Interviewer: The target is an acyl-ACP thioesterase from Lactobacillaceae: MPAKEFEETHRVTFYETDVTNTVTPAMLINMIILASEDQTNSLGVGAKMVTELGIGWVVTQYKIDITRMPTIDETIKLKTQASCYNRYFAFREFWVHDASGAECVHIESIWVTMNHHTRKIVSIPEEVITPFETEQVKMIPRLGRPKRLDDADQLMTKDYRVRFFDIDGNGHVNNSRYFDWLLDALPMSFLTRHRLVSMNIRFENEVQYHHDVKSEAALVTDSNDPIVTKHHILLDNGDVATEAECHWQPIMN

The starting nanobody, numbered sequentially along its chain, is: QVQLQESGGGLVQPGGSLRLSCAASGDTDYIFLMGWYRQSPGKQRELVATIDTVIRTEHVYSVKGRFTISRENAKNAWYLQMNSLKPEDTGVYYCHARLQDDTHSWGQGTQVTVSS

Predicted structure:
């Protein structure tokens, strides 16, 4: 039997878009996370139940494939499914469809459960996954590793301070903030002249309140169709918090 | 399939230090837990330390604060820093990887000898 699907409608609001009048990747993540939270709550395994078990879900990777980003005031359908899992990893997919039913965005994501007190990855408890009717598999799909920055790259760099307003209700930096930090290292001229067609992002270390982070990005030499950028977020101690690879196409007017 | 290669073993005086390195190749994206085991003469292989690839959960088991495990995900490598070495630390040290499907990969082992 296929795992349960969940679907809800959403109207794209002005604060979910940027100067190009399209949804930002950060707001896209917020929308699809809300959809998954609505599903988990409807099945009785939402944040309250998970917190009572002493655990929390942590995303490790997103792979985002974009045919078209939705635009301001557009009504879209958000669909999600907990597609498969194994002992330690859960694989969840998201889709965005427009009013005609055309697929705009497909997102694949990999999640683990973590004990709040020990900060240790633990086995996924059956009671939190069983209600989705998810298929248990030996190995979940691979999403690949983003290309890494190396010493030969010409870096574009911006520094950011973690703010009070970046911290969510669980005391952690909201994962959507990473997308803004990663992409804002690129010049405004690049961001206004190119559309994002895919992004692969891996989360490796937590970013703490009161820390500074460094966003570094580079263009992959000779990339053209698609244009490829490589990114990471560095912590104060030099550790990599996040890595990403983005693919772009020019916007032709 | 993941292949593991240790380096950094050798002979050292008591109180000295060594850093063991493990390099992984193959399907390394599937590794979720990395570790070090050791086998002393006449004893069973014992777990020394583990670190995960996701949230940097480090556990050190039998060496009471003298050893530290670390990782470099970009190089598919992890390390065991061994300080204040004692003769009882002598043994063959194996790097270890546990993959998502509960399979295990092992290195060939590197000898650590602590003697005056």
């Amino acid at each position: 039997m296929p795992a349960k699907e969940f679907e809800e409608t959403h109207r794209v609001t002005f604060y979910e878009t940027d100067v190009t009048n399209t949804v930002t990747p950060a707001m896209l993540i917020n929308m699809i996370i809300l959809a998954s939270e609505d599903q988990t709550n409807s099945l009785g395994v939402g944040a309250k139940m998970v917190t009572e078990l002493g655990i929390g879900w942590v995303v490790t990777q997103y792979k985002i494939d974009i045919t078209r980003m939705p635009t301001i005031d557009e009504t879209i359908k958000l669909k999600t499914q907990a597609s498969c899992y194994n002992r330690y990893f859960a694989f969840r997919e998201f889709w965005v469809h427009d009013a005609s039913g055309a697929e705009c965005v497909h997102i694949e994501s990999i999640w683990v459960t973590m004990n709040h007190h020990t900060r240790k990855i633990v086995s996924i408890p059956e009671e939190v996954i069983t209600p989705f009717e998810t298929e248990q598999v030996k190995m979940i799909p691979r999403l690949g590793r983003p290309k890494r920055l190396d010493d030969a790259d010409q870096l574009m760099t911006k520094d950011y301070r973690v703010r009070f307003f970046d911290i969510d209700g669980n005391g952690h930096v909201n994962n959507s903030r990473y997308f803004d930090w990663l992409l804002d290292a690129l010049p405004m001229s690049f961001l206004t002249r190119h559309r994002l067609v895919s992004m692969n992002i891996r989360f490796e270390n937590e970013v703490q309140y009161h820390h500074d982070v460094k966003s570094e990005a580079a263009l992959v030499t000779d990339s053209n169709d698609p244009i490829v950028t490589k990114h990471h977020i560095l912590l104060d101690n030099g550790d990599v918090a996040t890595e990403a690879e983005c693919h772009w196409q020019p916007i032709m007017n | 399939q993941v292949q593991l290669q240790e380096s950094g073993g050798g002979l050292v005086q008591p109180g000295g230090s060594l850093r063991l390195s493990c390099a992984a190749s193959g399907d390394t994206d599937y590794i979720f837990l990395m570790g070090w085991y050791r086998q002393s003469p006449g004893k069973q292989r014992e777990l020394v330390a583990t670190i995960d690839t996701v949230i940097r959960t480090e556990h050190v088991y039998s060496v009471k604060g003298r050893f530290t495990i670390s990782r470099e995900n970009a190089k598919n490598a992890w390390y065991l820093q061994m300080n204040s070495l004692k003769p009882e630390d002598t043994g063959v040290y194996y790097c270890h990887a546990r993959l998502q499907d509960d399979t295990h990969s092992w290195g060939q082992g590197t000898q650590v000898t602590v003697s005056s």

Designer: Every structure and binding outcome here is a computer prediction, not a measurement.

Interviewer: Should the first edit, Arg98Phe in CDR3, count as a gain in binding?

Designer: No, it is predicted to be neutral. Arg98 sits near a like charge, the target's Arg87, while phenylalanine packs on target Tyr88. Contacts with the target's Met139 and Arg148 disappear elsewhere, perhaps offsetting that. The starting design remains the baseline.

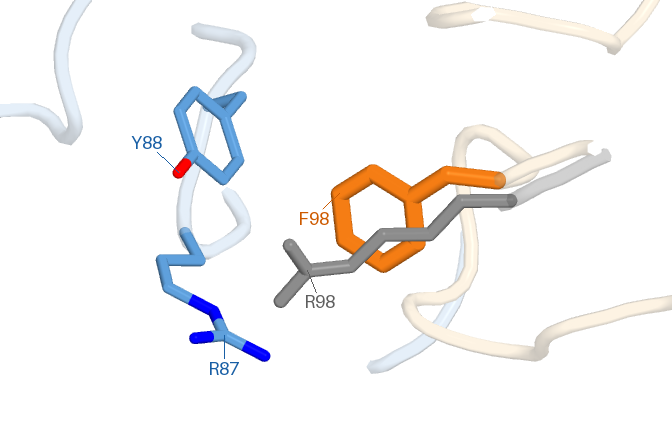
Arg98Phe near target Arg87 and Tyr88, with the old side chain gray, the new one orange and target residues blue. Throughout, dashed lines are the polar contacts of just the one model drawn; only those that persist from model to model count as bonds in the text.

Interviewer: Following Ile55Gln in CDR2, how does binding compare with the baseline?

Designer: It is predicted to be far worse. Isoleucine rests against the target's Met114 and Ile121; with glutamine, no reliable pose emerges. A polar amide probably suits that greasy patch poorly.

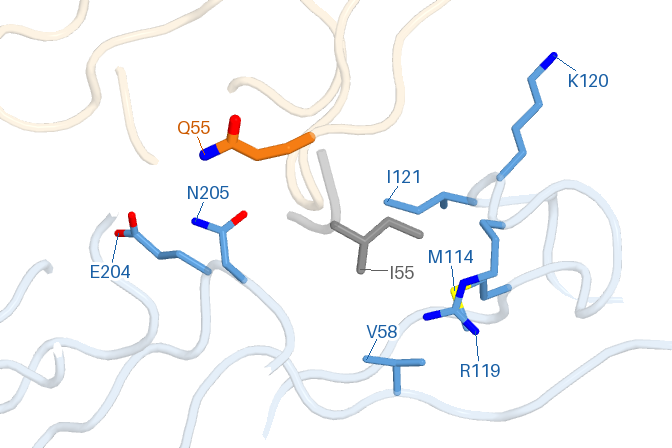
Ile55Gln with target Met114, Lys120 and Ile121.

Interviewer: What's His59Asp, also in CDR2, likely to do?

Designer: Likely nothing, by the prediction. Histidine lies against target Lys120, and aspartate finds no steady partner despite its complementary charge. That contact seems dispensable, and the baseline stays.

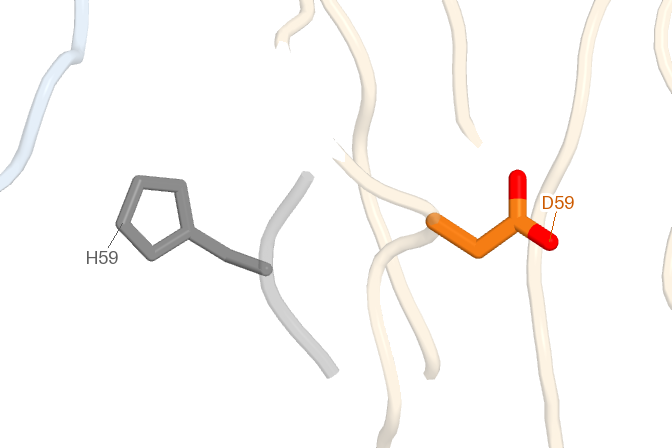
His59Asp, with no target residue close enough to draw.

Interviewer: Imagine the baseline with only Arg98Asp and Gln100Asn in CDR3. How would affinity compare?

Designer: Predicted affinity is lower. An acid near target Arg87 sounds attractive, while asparagine shortens a side chain that touches target Phe89. The pose is too uncertain to show new contacts, and neither edit can be blamed alone.

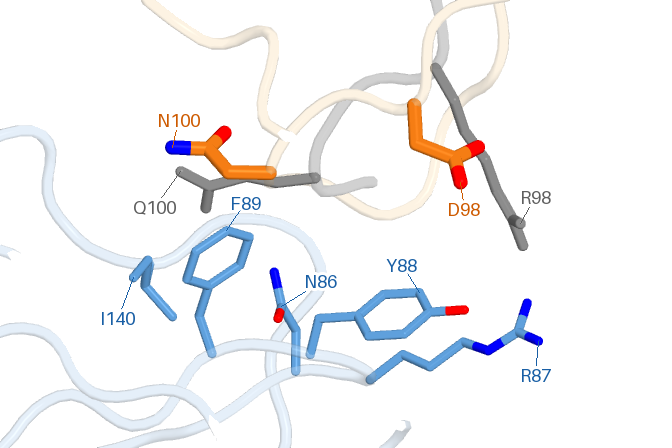
Arg98Asp and Gln100Asn near target Arg87, Tyr88 and Phe89.

Interviewer: Is binding preserved, improved or reduced by Tyr30Leu in CDR1 with Asp52Tyr in CDR2?

Designer: Greatly improved in the prediction, making this the new baseline. Leu30 keeps the packing on target Met139 and Arg142, though it loses tyrosine's hydrogen bond. Asp52 only touches target Ile121, whereas Tyr52 also packs on Lys120 and hydrogen-bonds to the Ile121 backbone. A ring plausibly covers those carbon-rich side chains better, but this step cannot divide the credit.

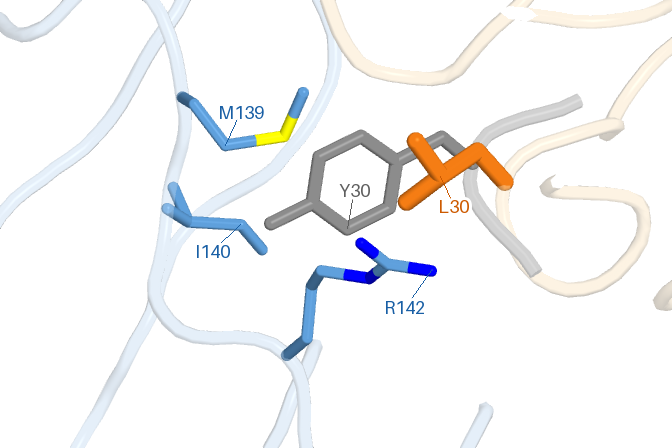
Tyr30Leu beside target Met139 and Arg142.

Interviewer: Is Tyr52Trp a gain-of-binding edit?

Designer: No, it loses predicted binding. Tryptophan keeps touching target Ile121 and reaches Tyr88, but gives up the Lys120 contact and the backbone hydrogen bond. Binder Ile55 also leaves target Ile121, so the larger ring may disturb its neighbors.

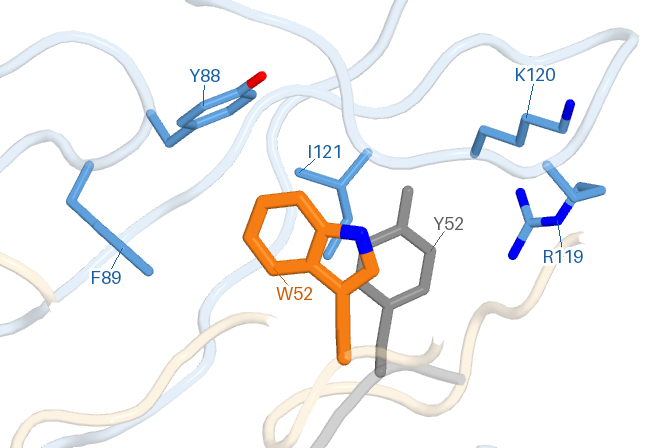
Tyr52Trp among target Tyr88, Lys120 and Ile121.

Interviewer: After Val54Met in CDR2, how does the binder compare?

Designer: It is predicted to bind better and becomes the baseline. Valine touches only Thr60 on the target, while methionine also reaches Phe89 and Ile121. Its longer, flexible side chain seems to fill a hydrophobic space.

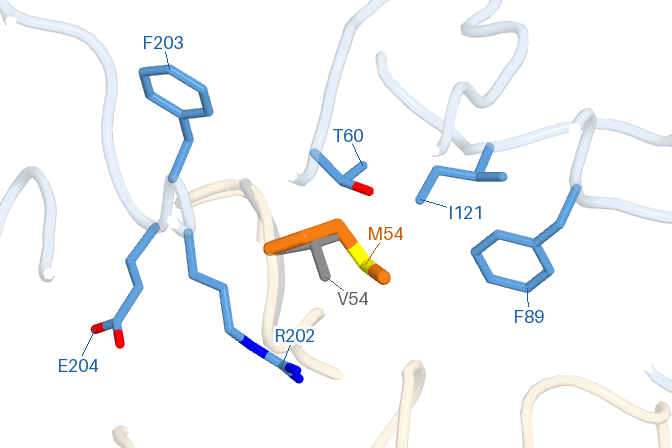
Val54Met with target Thr60, Phe89 and Ile121.

Interviewer: What are Asp27Tyr in CDR1, Ile55Tyr and Gln100Trp likely to do together?

Designer: Sharply diminish predicted binding. Bulky rings replace the acid paired with target Arg142, the isoleucine on target Met114 and Ile121, and the glutamine on target Phe89. Crowding or the lost charge could be responsible, but there is no trustworthy pose to say which.

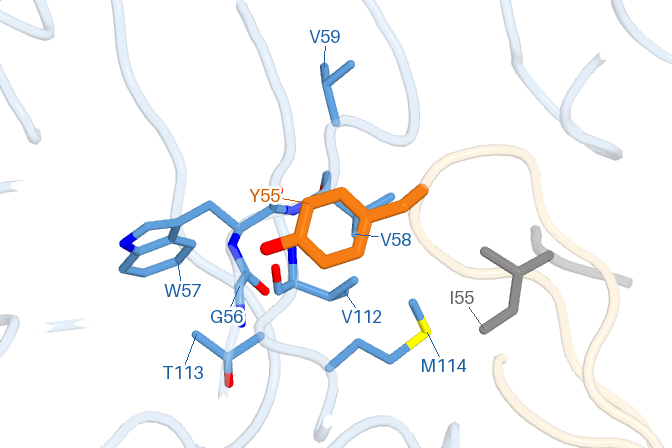
Ile55Tyr near target Val58, Val112 and Met114.

Interviewer: Suppose only Tyr52Ser and Arg98Asn separate a variant from the baseline. What of its affinity?

Designer: Predicted affinity is roughly unchanged, so the baseline holds. Serine merely grazes target Ile121, losing tyrosine's packing and hydrogen bond. Asparagine gives up arginine's hold on target Tyr88 but removes the like charge near Arg87. Binder Thr57 also regains a hydrogen bond to the target's Arg119 backbone. Compensation is possible, though the contacts don't fully explain the tie.

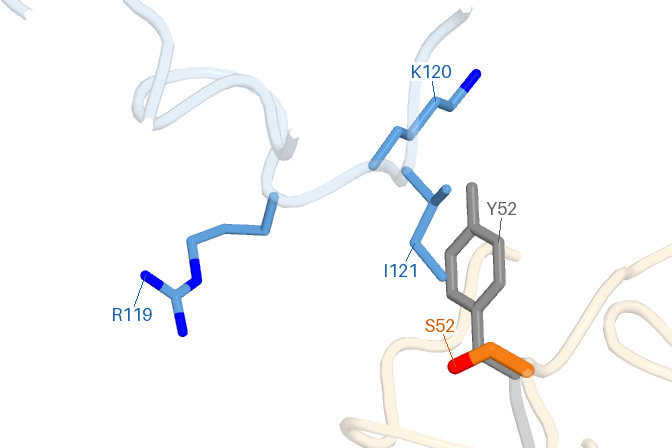
Tyr52Ser beside target Arg119, Lys120 and Ile121.

Interviewer: Does Leu30Gly preserve, improve or reduce binding?

Designer: It reduces predicted binding. Leucine packs on target Met139 and Arg142, while glycine hardly reaches Arg142. Binder Asp27 and Asp29 also lose contacts with that arginine, suggesting that a side chain here helps seat CDR1.

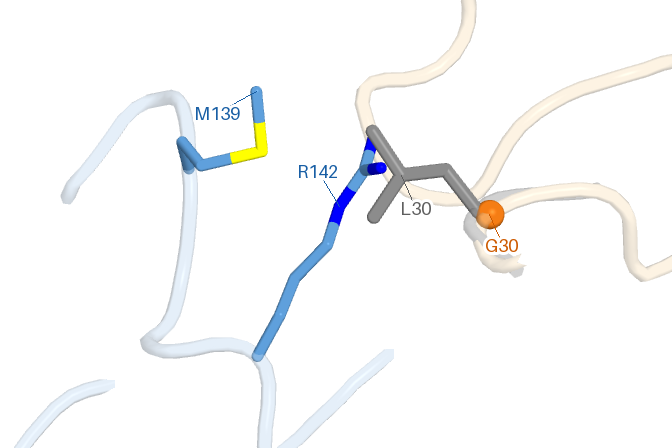
Leu30Gly next to target Met139 and Arg142.

Interviewer: Do Asp29Glu and Phe32Tyr in CDR1, together with Ile55Tyr, amount to a gain?

Designer: No, the predicted loss is large. In the baseline, Asp29 pairs with target Arg142, Phe32 lies against target Tyr88 and Phe89, and Ile55 covers its hydrophobic patch. The variant has no dependable pose. Every replacement of Ile55 so far shares that fate, which casts suspicion on Tyr55 without isolating it.

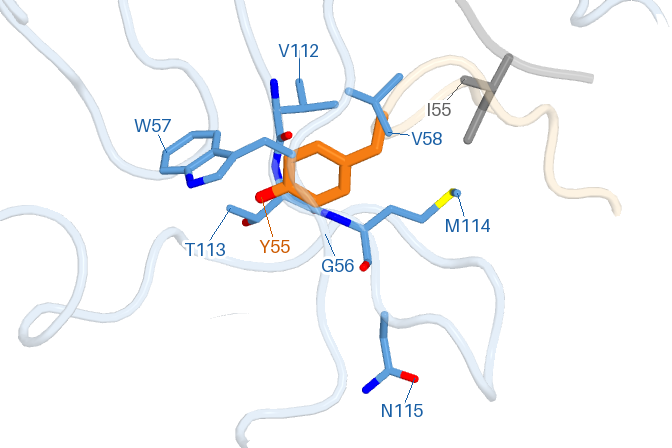
Ile55Tyr with target Trp57, Val58 and Met114.

Interviewer: Following Thr53Tyr, Arg56Lys and Thr57Val, all in CDR2, how does binding compare?

Designer: It is predicted to be better, and all three enter the baseline. Thr53 scarcely meets the target's Glu204, whereas tyrosine packs on Arg202 and Glu204 and hydrogen-bonds to Arg148 and Glu204. Lys56 keeps the salt bridge to target Asp239 and adds a backbone hydrogen bond to Asn205. Val57 still rests on target Arg119, without threonine's hydrogen bond. Tyr53 changes the contacts most, but the gain belongs to the group.

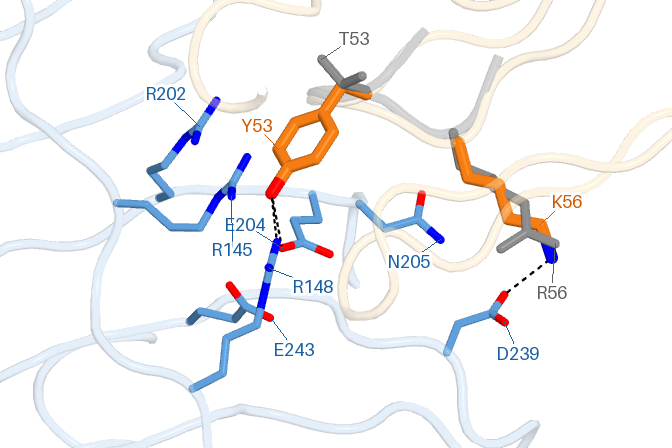
Thr53Tyr and Arg56Lys near target Arg148, Arg202, Glu204 and Asp239.

Interviewer: What's Tyr52Asp likely to do?

Designer: Likely diminish binding greatly, according to the prediction. Restoring the original aspartate keeps a contact with target Ile121 but loses the backbone hydrogen bond and the Lys120 packing. Since serine is tolerated alongside Arg98Asn, lost contacts may be only part of it; a charge beside hydrophobic Ile121 could also be costly.

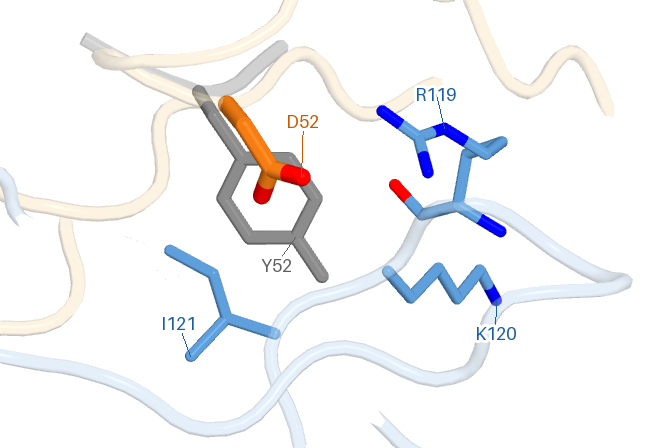
Tyr52Asp by target Lys120 and Ile121.

Interviewer: Picture the baseline with just Asp27Ser, Met54Ile and, in CDR3, Asp102Asn. Where does affinity go?

Designer: Down, in the prediction. Ile54 keeps methionine's partners and adds target Val112, but Ser27 and Asn102 give up salt bridges to target Arg142 and Arg87. Losing those charge pairs is a plausible cause, though no edit is isolated.

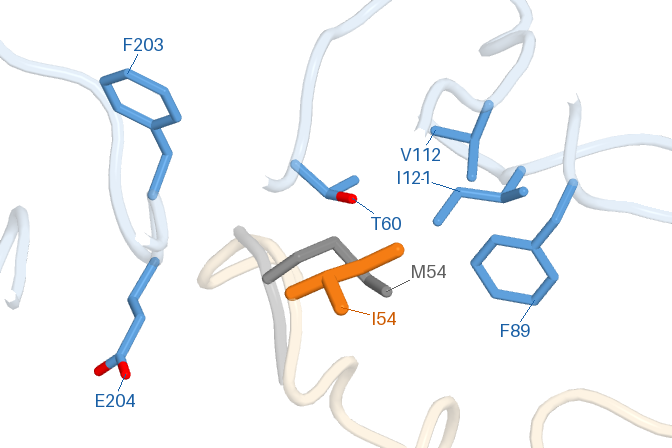
Met54Ile among target Thr60, Phe89, Val112 and Ile121.

Interviewer: Is binding preserved, improved or reduced with Phe32Tyr alone?

Designer: It is predicted to be preserved, and the baseline stays. Phenylalanine touches the target's Tyr88, Phe89 and Ile121, while tyrosine keeps only Phe89. The hydroxyl seems tolerable, so it probably doesn't explain the earlier loss with Asp29Glu and Ile55Tyr by itself.

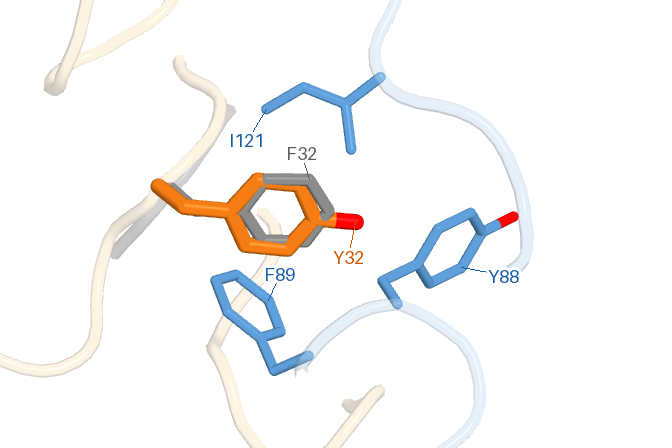
Phe32Tyr with target Tyr88, Phe89 and Ile121.

Interviewer: Should Phe32Val, Tyr52Ile and Lys56Ala together be considered a gain?

Designer: No, predicted binding falls steeply. The edits remove both rings that touch target Ile121, along with the charge paired with target Asp239. No credible pose remains, so their shares are unknown.

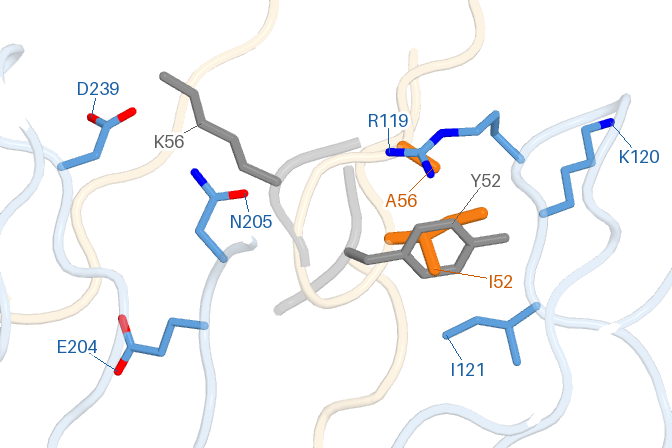
Tyr52Ile and Lys56Ala near target Lys120, Ile121 and Asp239.

Interviewer: Which design is best overall?

Designer: The one carrying Tyr30Leu, Asp52Tyr, Thr53Tyr, Val54Met, Arg56Lys and Thr57Val. It is predicted to bind far better than the start, with a confidently modelled interface.

Its sequence is: QVQLQESGGGLVQPGGSLRLSCAASGDTDLIFLMGWYRQSPGKQRELVATIYYMIKVEHVYSVKGRFTISRENAKNAWYLQMNSLKPEDTGVYYCHARLQDDTHSWGQGTQVTVSS

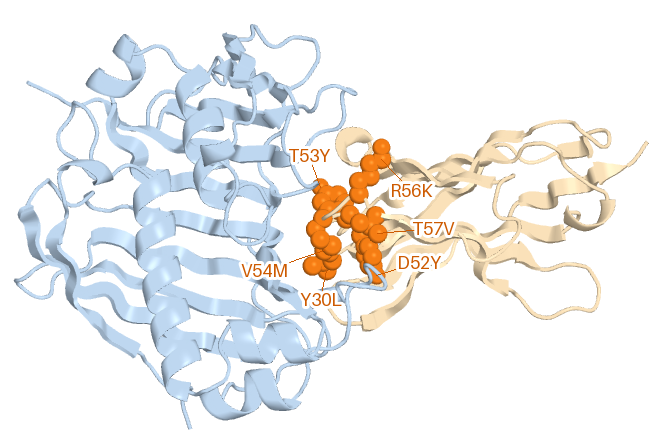
The final complex, with the target pale blue, the binder pale orange and changed side chains as orange spheres.

Interviewer: What does this target want from a binder?

Designer: The predictions favor a largely hydrophobic CDR2: Tyr52 against target Lys120 and Ile121, Met54 reaching target Thr60, Phe89 and Ile121, and Ile55 on target Met114. In CDR1, they favor a packing side chain such as leucine at 30 and accept either phenylalanine or tyrosine at 32.

Around that core, they favor partners for the target's charged residues, though this evidence comes from combined edits. Binder Asp27 and Asp102 meet target Arg142 and Arg87, binder Lys56 meets target Asp239, and binder Tyr53 links target Arg148 and Glu204. Binder positions 59 and 98 look more forgiving.

The choices to avoid, on these predictions, are glycine at 30, aspartate or tryptophan at 52, and glutamine or probably tyrosine at 55.